# A nanobody against a ParB N-terminal domain-containing protein

How does a binder grip a surface where acidic side chains lie among greasy ones? Burying nonpolar groups is generally rewarding, but shielding a carboxylate from water is costly unless it finds a partner. This is the problem posed by our site on the ParB N-terminal domain-containing protein of Faecalibaculum rodentium.

Target sequence: MNYYDIQCLAQINEVDGDKVDELVASMLENGWQGAPILAIPDSMLITGSHRIAALRTIWDRYNTGEYEDNEVLEAKAAELLNNDDIAYDVTDLVEDAFQSYRELNDEEPEFDFDEIGWIFEGTEVEQWKSEIAEW

Starting nanobody (VHH): QVQLQESGGGLVQAGGSLRLSCAASGSVSSINSAGWYRQAPGKQREFVAISYVGLRGYAGSVKGRFTISRDNAKNTVYLQMNSLEPEDTAVYYCNVVIERQDYWGQGTQVTVSA

The two are predicted to dock like this:
């Protein structure tokens, strides 16, 4: 998934503006680095509040023409916003884990999104655990 | 073709509790995502709480005090608000996503007096 697949999702956590500015500079210089943002496309972002805020900043500057006089920055911004590796859809992982929970415990799961690190254990997402803020 | 009706708002003293309800009617298939937002006078609407099939998220200012829940049999979404503060005063709106379409309620007023 790219930025446009997650653009409208709610940013749950508060962000530090200085950290967002650092991420904007790093993303334009180095491209997308590290683990993807984990998302449920029809609902919420699971991770990446600072990184989505940085992408929104880049998107706004790109679409208001701030980069139009710098072909290198304009191209980097466009490449970043259309990068299909910035987000990962975890909808099926969440739904499958919650179905297994119902079957094992005979009760409906009710978890805050910061309590669900166990969902990703033994899955393809686990490879990113060390790059994602504590889960 | 889906209508949302919020209820349960009102006037409450600081430290008190309220439970908001949002009932969906009409052509309601399956509610995948449900949430609560609020708007204080002169401010932009802000996120409060969201639920996806039992996975829940909260704004930092309400975490530990508010709880979102759902009754799928009644197509109803709830917001339990405890330890209310004057800063929680706002119009509260529910939102649901059904078949990738957003639906919004008309809002219910919550007023928390000092």
């Amino acid at each position: 998934m790219n930025y446009y697949d997650i653009q409208c999702l709610a940013q749950i956590n508060e962000v530090d503006g200085d950290k967002v500015d650092e991420l904007v500079a790093s993303m334009l210089e180095n491209g997308w680095q590290g683990a993807p943002i984990l998302a449920i496309p029809d609902s919420m972002l699971i991770t990446g509040s600072h990184r989505i805020a940085a992408l929104r900043t880049i998107w706004d500057r790109y679409n208001t023409g701030e980069y139009e006089d710098n072909e290198v920055l304009e191209a980097k911004a466009a490449e970043l916003l259309n990068n299909d590796d910035i987000a990962y859809d975890v909808t099926d992982l969440v739904e499958d884990a919650f179905q297994s929970y119902r079957e094992l415990n005979d009760e409906e799961p009710e978890f805050d999104f910061d309590e669900i690190g166990w969902i990703f254990e033994g899955t393809e997402v686990e490879q990113w655990k060390s790059e994602i803020a504590e889960w | 073709q889906v209508q949302l009706q919020e209820s349960g708002g009102g006037l409450v003293q600081a430290g008190g509790s309220l439970r908001l309800s949002c009932a969906a009617s009409g052509s309601v298939s399956s509610i995948n995502s449900a949430g609560w937002y609020r708007q204080a006078p002169g401010k932009q609407r802000e996120f409060v709480a969201i639920s996806y099939v039992g996975l829940r998220g909260y704004a930092g200012s309400v975490k530990g005090r508010f709880t979102i829940s759902r009754d799928n049999a009644k197509n109803t979404v709830y917001l339990q608000m405890n330890s209310l503060e004057p800063e929680d005063t706002a119009v509260y709106y529910c939102n649901v996503v059904i078949e990738r379409q957003d639906y919004w309620g008309q809002g219910t007023q919550v007023t928390v007096s000092a």

All structures and outcomes here are computed, and none has been checked by experiment. Residues are numbered sequentially along each chain, without antibody numbering. Each step makes substitutions in the parent, the best binder so far.

## CDR2 and CDR3 along the acidic surface

What is the predicted binding verdict on Arg56→Lys? Favorable: stronger binding. In CDR2, the arginine forms salt bridges with the target's Glu110 and Asp112. Lysine keeps the Glu110 bridge and the backbone hydrogen bonds to the target's Phe111 and Phe113. The Asp112 bridge thus seems dispensable, though the contacts do not explain the gain. This variant becomes the parent.

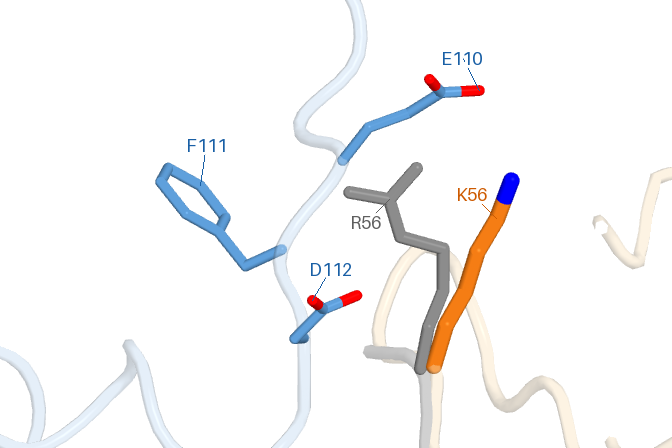
Arg56→Lys beside target Glu110, Phe111 and Asp112, with the old side chain gray, the new one orange and target residues blue. Here and below, any dashes link polar atoms that lie close in one sampled model; the text follows the consensus of the predictions, so the two can differ.

Is Tyr52→Asn positive, negative or null for predicted affinity? Negative, most likely. This CDR2 tyrosine lies against the target's Ile40, Ser43, Thr91 and Glu95, hydrogen bonding to the last. Asparagine bonds to Ser43 and touches Met44 instead. It is probably too short and polar to replace the ring's packing, and the parent stays.

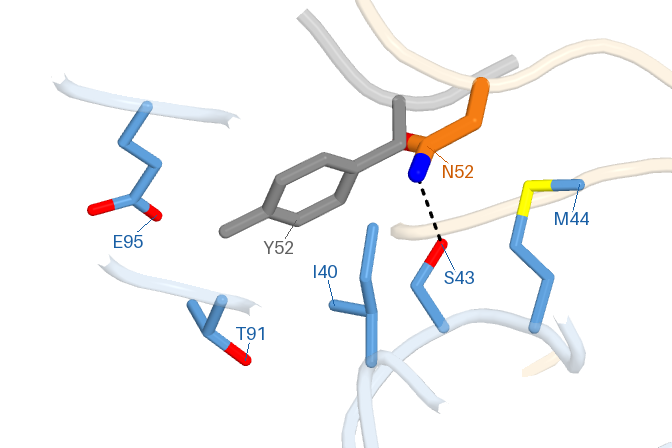
Tyr52→Asn with target Ile40, Ser43, Met44, Thr91 and Glu95.

Suppose we introduce Arg100→Leu: is binding predicted to drop? Yes, sharply, and the model cannot place the binder reliably. This CDR3 arginine only grazes the target's Asp42 in the parent, although they form a salt bridge in the starting design. Losing a positive charge near acidic residues may matter more than that light contact suggests.

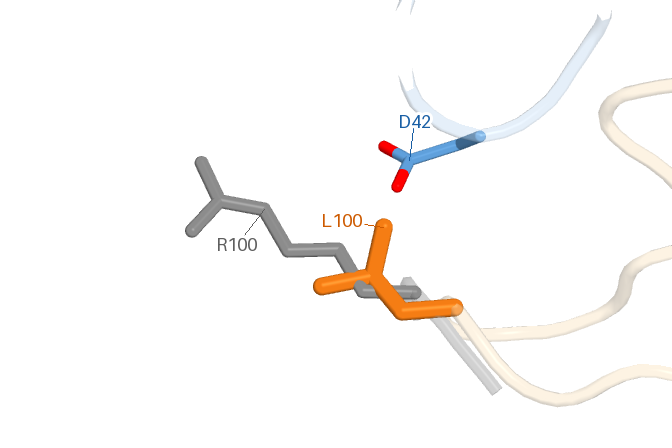
Arg100→Leu near target Asp42.

Do Tyr52→Ser, Val53→Ile and Leu55→Lys together make a weaker binder? Yes, a far weaker one in the prediction, with no dependable pose. The binder's Val53 is peripheral, but its Leu55 nestles among the target's Met44, Phe98, Phe113 and Ile116. Putting a charge there while removing the tyrosine ring is plausibly costly, though the effects cannot be separated.

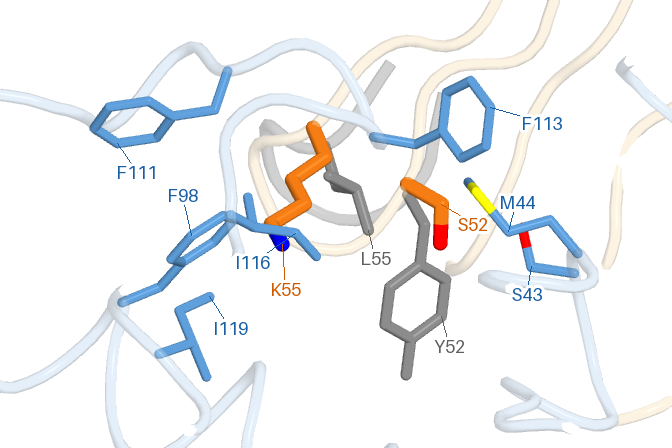
Leu55→Lys and Tyr52→Ser, laid onto the parent's pose, with target Ser43, Met44, Phe98, Phe113 and Ile116.

What is the expected effect of Tyr52→Trp? It is expected to diminish binding. Tryptophan keeps the tyrosine's neighbors and also reaches the target's Val94, but loses the hydrogen bond to Glu95. The binder shifts, breaking contact between its Phe47 and target Ala10. The larger ring may fit awkwardly, and it is not kept.

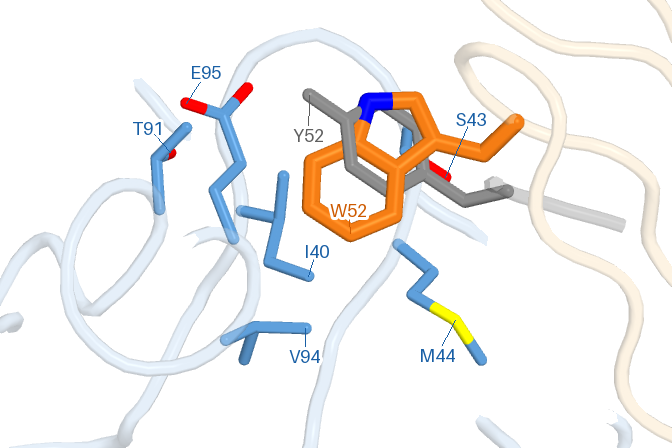
Tyr52→Trp with target Ile40, Ser43, Thr91, Val94 and Glu95.

After Lys56→Ile, does the modelled binder attach better? No, much less well. Isoleucine still touches the target's Glu110 and keeps the backbone bond to Phe111, but the salt bridge and the backbone bond to Phe113 disappear. Since both lysine and arginine outperform it, positive charge probably matters here.

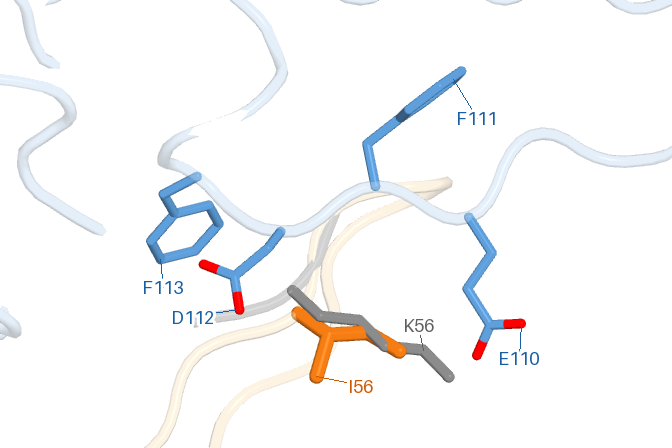
Lys56→Ile with target Glu110, Phe111, Asp112 and Phe113.

## Around the target's Ser43 and Met44

Where does the prediction come down on Tyr52→Met? Indifferent: no real change. In a shifted pose, methionine rests against the target's Ile40, Ser43 and Met44, giving up Thr91 and Glu95. A flexible nonpolar chain apparently compensates, so the Glu95 hydrogen bond looks replaceable. The parent keeps its tyrosine.

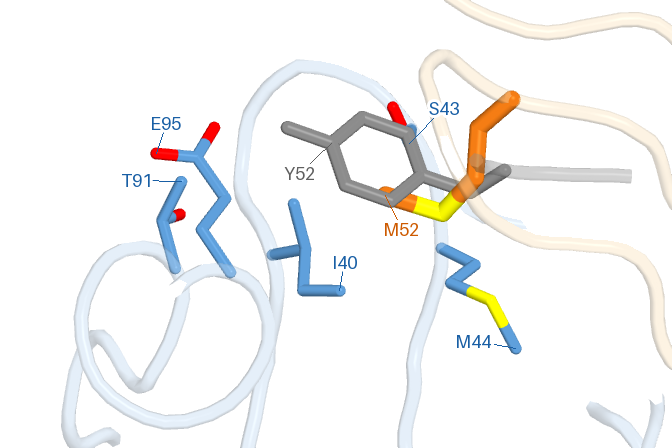
Tyr52→Met with target Ile40, Ser43, Met44, Thr91 and Glu95.

How do Ser33→Gln, Tyr52→Leu and Val53→Thr rate for predicted affinity? Strongly negative, most likely, with no trustworthy pose. In the parent, Ser33 of CDR1 hydrogen bonds to the target's Ser43, which the binder's Tyr52 also touches. Changing both may spoil a close fit, but no single substitution can be blamed.

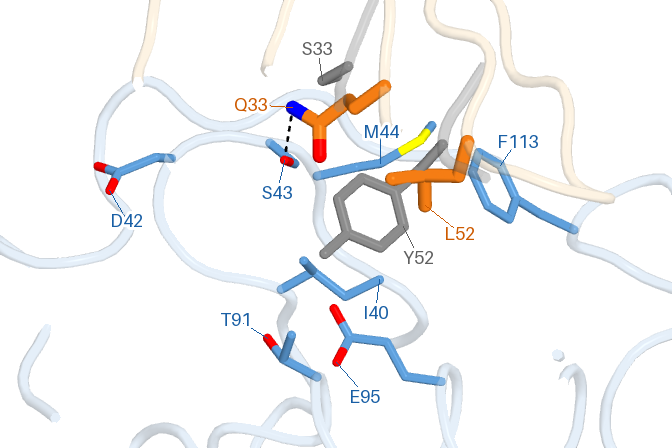
Tyr52→Leu and Ser33→Gln with target Ile40, Asp42, Ser43, Met44 and Glu95.

Assume Tyr52→Arg, Gly54→Tyr and Val97→Arg are introduced: is binding predicted to fall? Yes, steeply, and the binder's placement becomes uncertain. The parent's Gly54 makes a backbone bond with target Phe111, while its Val97 brushes target Asp42. The new side chains may be too bulky; added positive charge is evidently no general remedy on this acidic target.

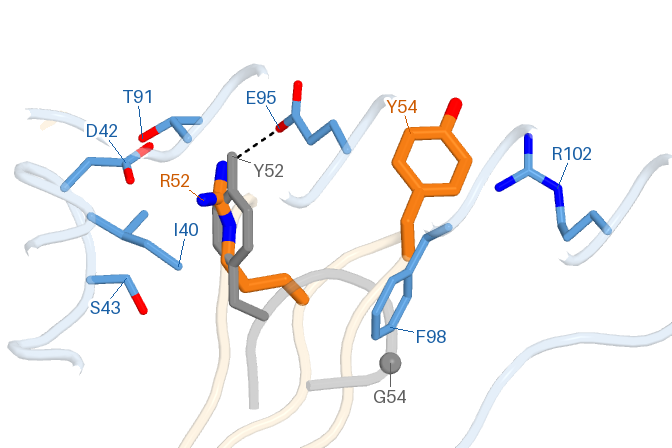
Tyr52→Arg and Gly54→Tyr with target Ile40, Asp42, Glu95, Phe98 and Arg102.

## The nonpolar patch and its borders

Do Leu55→Phe, Gly57→Leu and Asp102→Val weaken the binder? Not at all; it is predicted to be far stronger. The pose shifts, and the binder's Phe55 meets the target's Val94, Phe98 and Pro109. Leu57, replacing a glycine that hardly made contact, covers target Met44, Phe113 and Ile116, formerly the partners of Leu55, as well as Phe111. In CDR3, Val102 reaches target Cys8, where the aspartate had no lasting partner.

The binder's Gly54 loses its backbone bond to target Phe111, while framework Gln44 gains one to the backbone of target Val15. Broader nonpolar burial probably explains the improvement, but the credit belongs to the set. All three substitutions pass into the new parent.

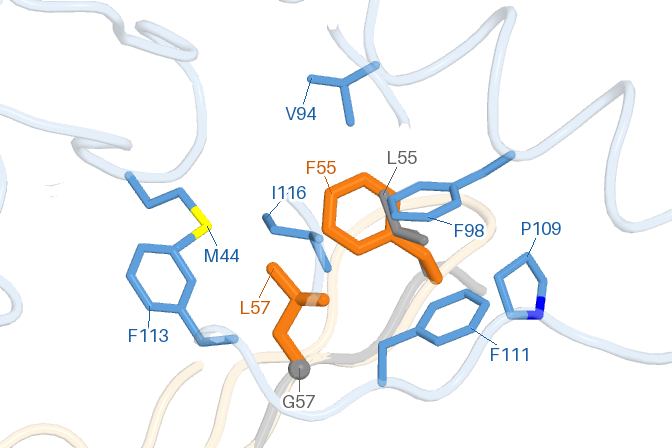
Leu55→Phe and Gly57→Leu, with the old binder laid onto the new pose, among target Met44, Val94, Phe98, Pro109, Phe111, Phe113 and Ile116.

What should we expect from Ser33→Asp, Tyr58→Arg and Arg100→Asn? Greatly diminished binding, with no convincing modelled pose. In the parent, Tyr58 pairs its backbone with the target's Phe111 and Phe113, and Arg100 touches target Pro41 and forms a salt bridge with Asp42. Removing that bridge while adding an acid beside target Ser43 could make this region repulsive.

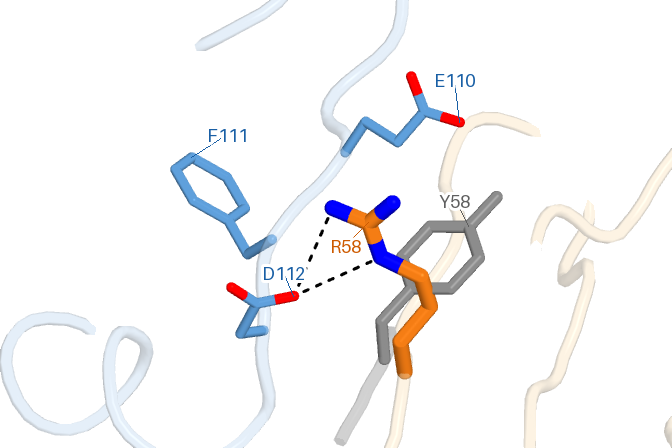
Tyr58→Arg with target Glu110, Phe111 and Asp112.

With Gly54→Glu, Phe55→Arg and Ala59→Arg, is attachment predicted to improve? No, it is far poorer, and no pose stands out. The parent's Gly54 now makes a backbone hydrogen bond to target Arg102, and its Ala59 just skims target Asp112. Trading the phenyl ring for a charge beside target Val94 and Phe98 is one plausible cause among the three.

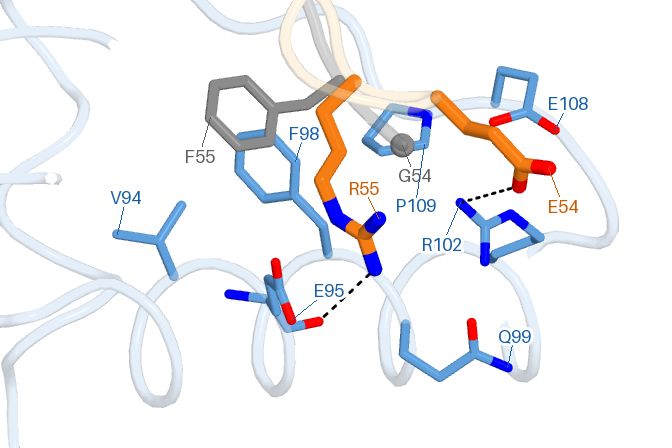
Phe55→Arg and Gly54→Glu with target Val94, Glu95, Phe98, Arg102 and Pro109.

## CDR1 and the neighboring contacts

What verdict does the model give Ser33→Leu? Very unfavorable: much weaker binding. Leucine touches the target's Ser43 and Met44 but cannot make serine's hydrogen bond. The binder's Asn32, Tyr52 and Val97 all lose contact with target Asp42. This suggests a snug polar spot where extra bulk displaces the neighbors.

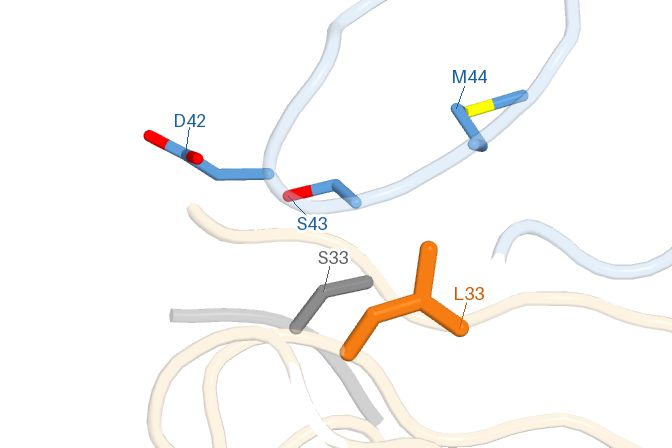
Ser33→Leu with target Asp42, Ser43 and Met44.

Is Asn95→Thr a plus, a minus or neither for predicted affinity? Neither, most likely. At the base of CDR3, asparagine only just reaches the target's Ala10, and threonine has no persistent partner. Little seems to be at stake, and the parent is unchanged.

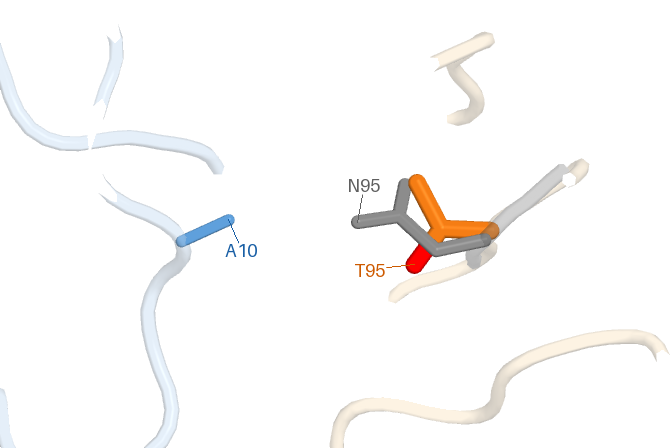
Asn95→Thr near target Ala10.

If we make Ile50→Ala, Tyr52→Trp and Arg100→Ile, is binding predicted to drop? Yes, heavily, leaving no credible pose. Alanine shortens the side chain resting on the target's Met44, tryptophan removes the hydroxyl that bonds to Glu95, and isoleucine cannot form a salt bridge with Asp42. Related single substitutions at binder positions 52 and 100 fare poorly on an earlier parent, so both may contribute.

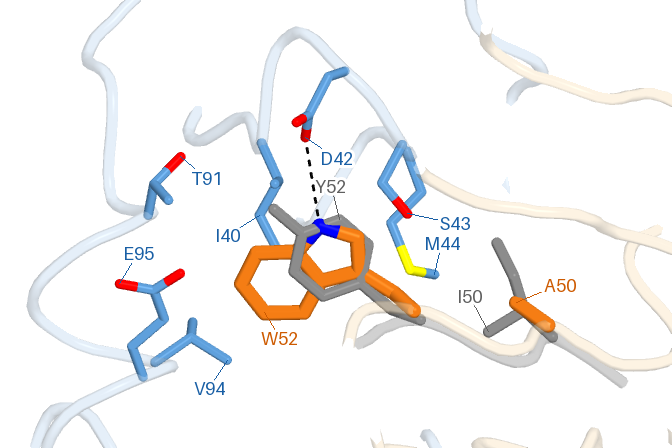
Tyr52→Trp and Ile50→Ala with target Ile40, Ser43, Met44, Val94 and Glu95.

## What this target wants

The best design carries Leu55→Phe, Arg56→Lys, Gly57→Leu and Asp102→Val. It is predicted to bind far better than the starting nanobody, through a confidently modelled interface.

Final sequence: QVQLQESGGGLVQAGGSLRLSCAASGSVSSINSAGWYRQAPGKQREFVAISYVGFKLYAGSVKGRFTISRDNAKNTVYLQMNSLEPEDTAVYYCNVVIERQVYWGQGTQVTVSA

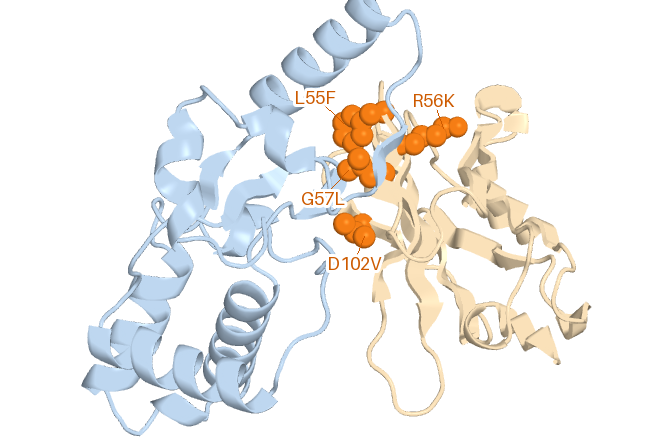
The whole final complex, with the target pale blue, the binder pale orange and side chains that differ from the start as orange spheres.

The predictions favor an interface carried by CDR2. The binder's Phe55 and Leu57 cover the nonpolar patch around target Met44, Phe98 and Phe113, and its Val102 reaches target Cys8, although these three are only assessed together. The backbone of binder residues 56 and 58 pairs with the target's stretch from Pro109 to Phe113. Position 52 suits tyrosine or, on the earlier parent, methionine, more than asparagine or tryptophan.

Around that core, the predictions favor lysine at binder position 56 facing target Glu110, arginine at 100 facing Asp42, and a small hydrogen-bonding serine at 33 facing Ser43. They argue against nonpolar replacements for either positive charge, against bulk at 33 and, more tentatively, against charge at 55.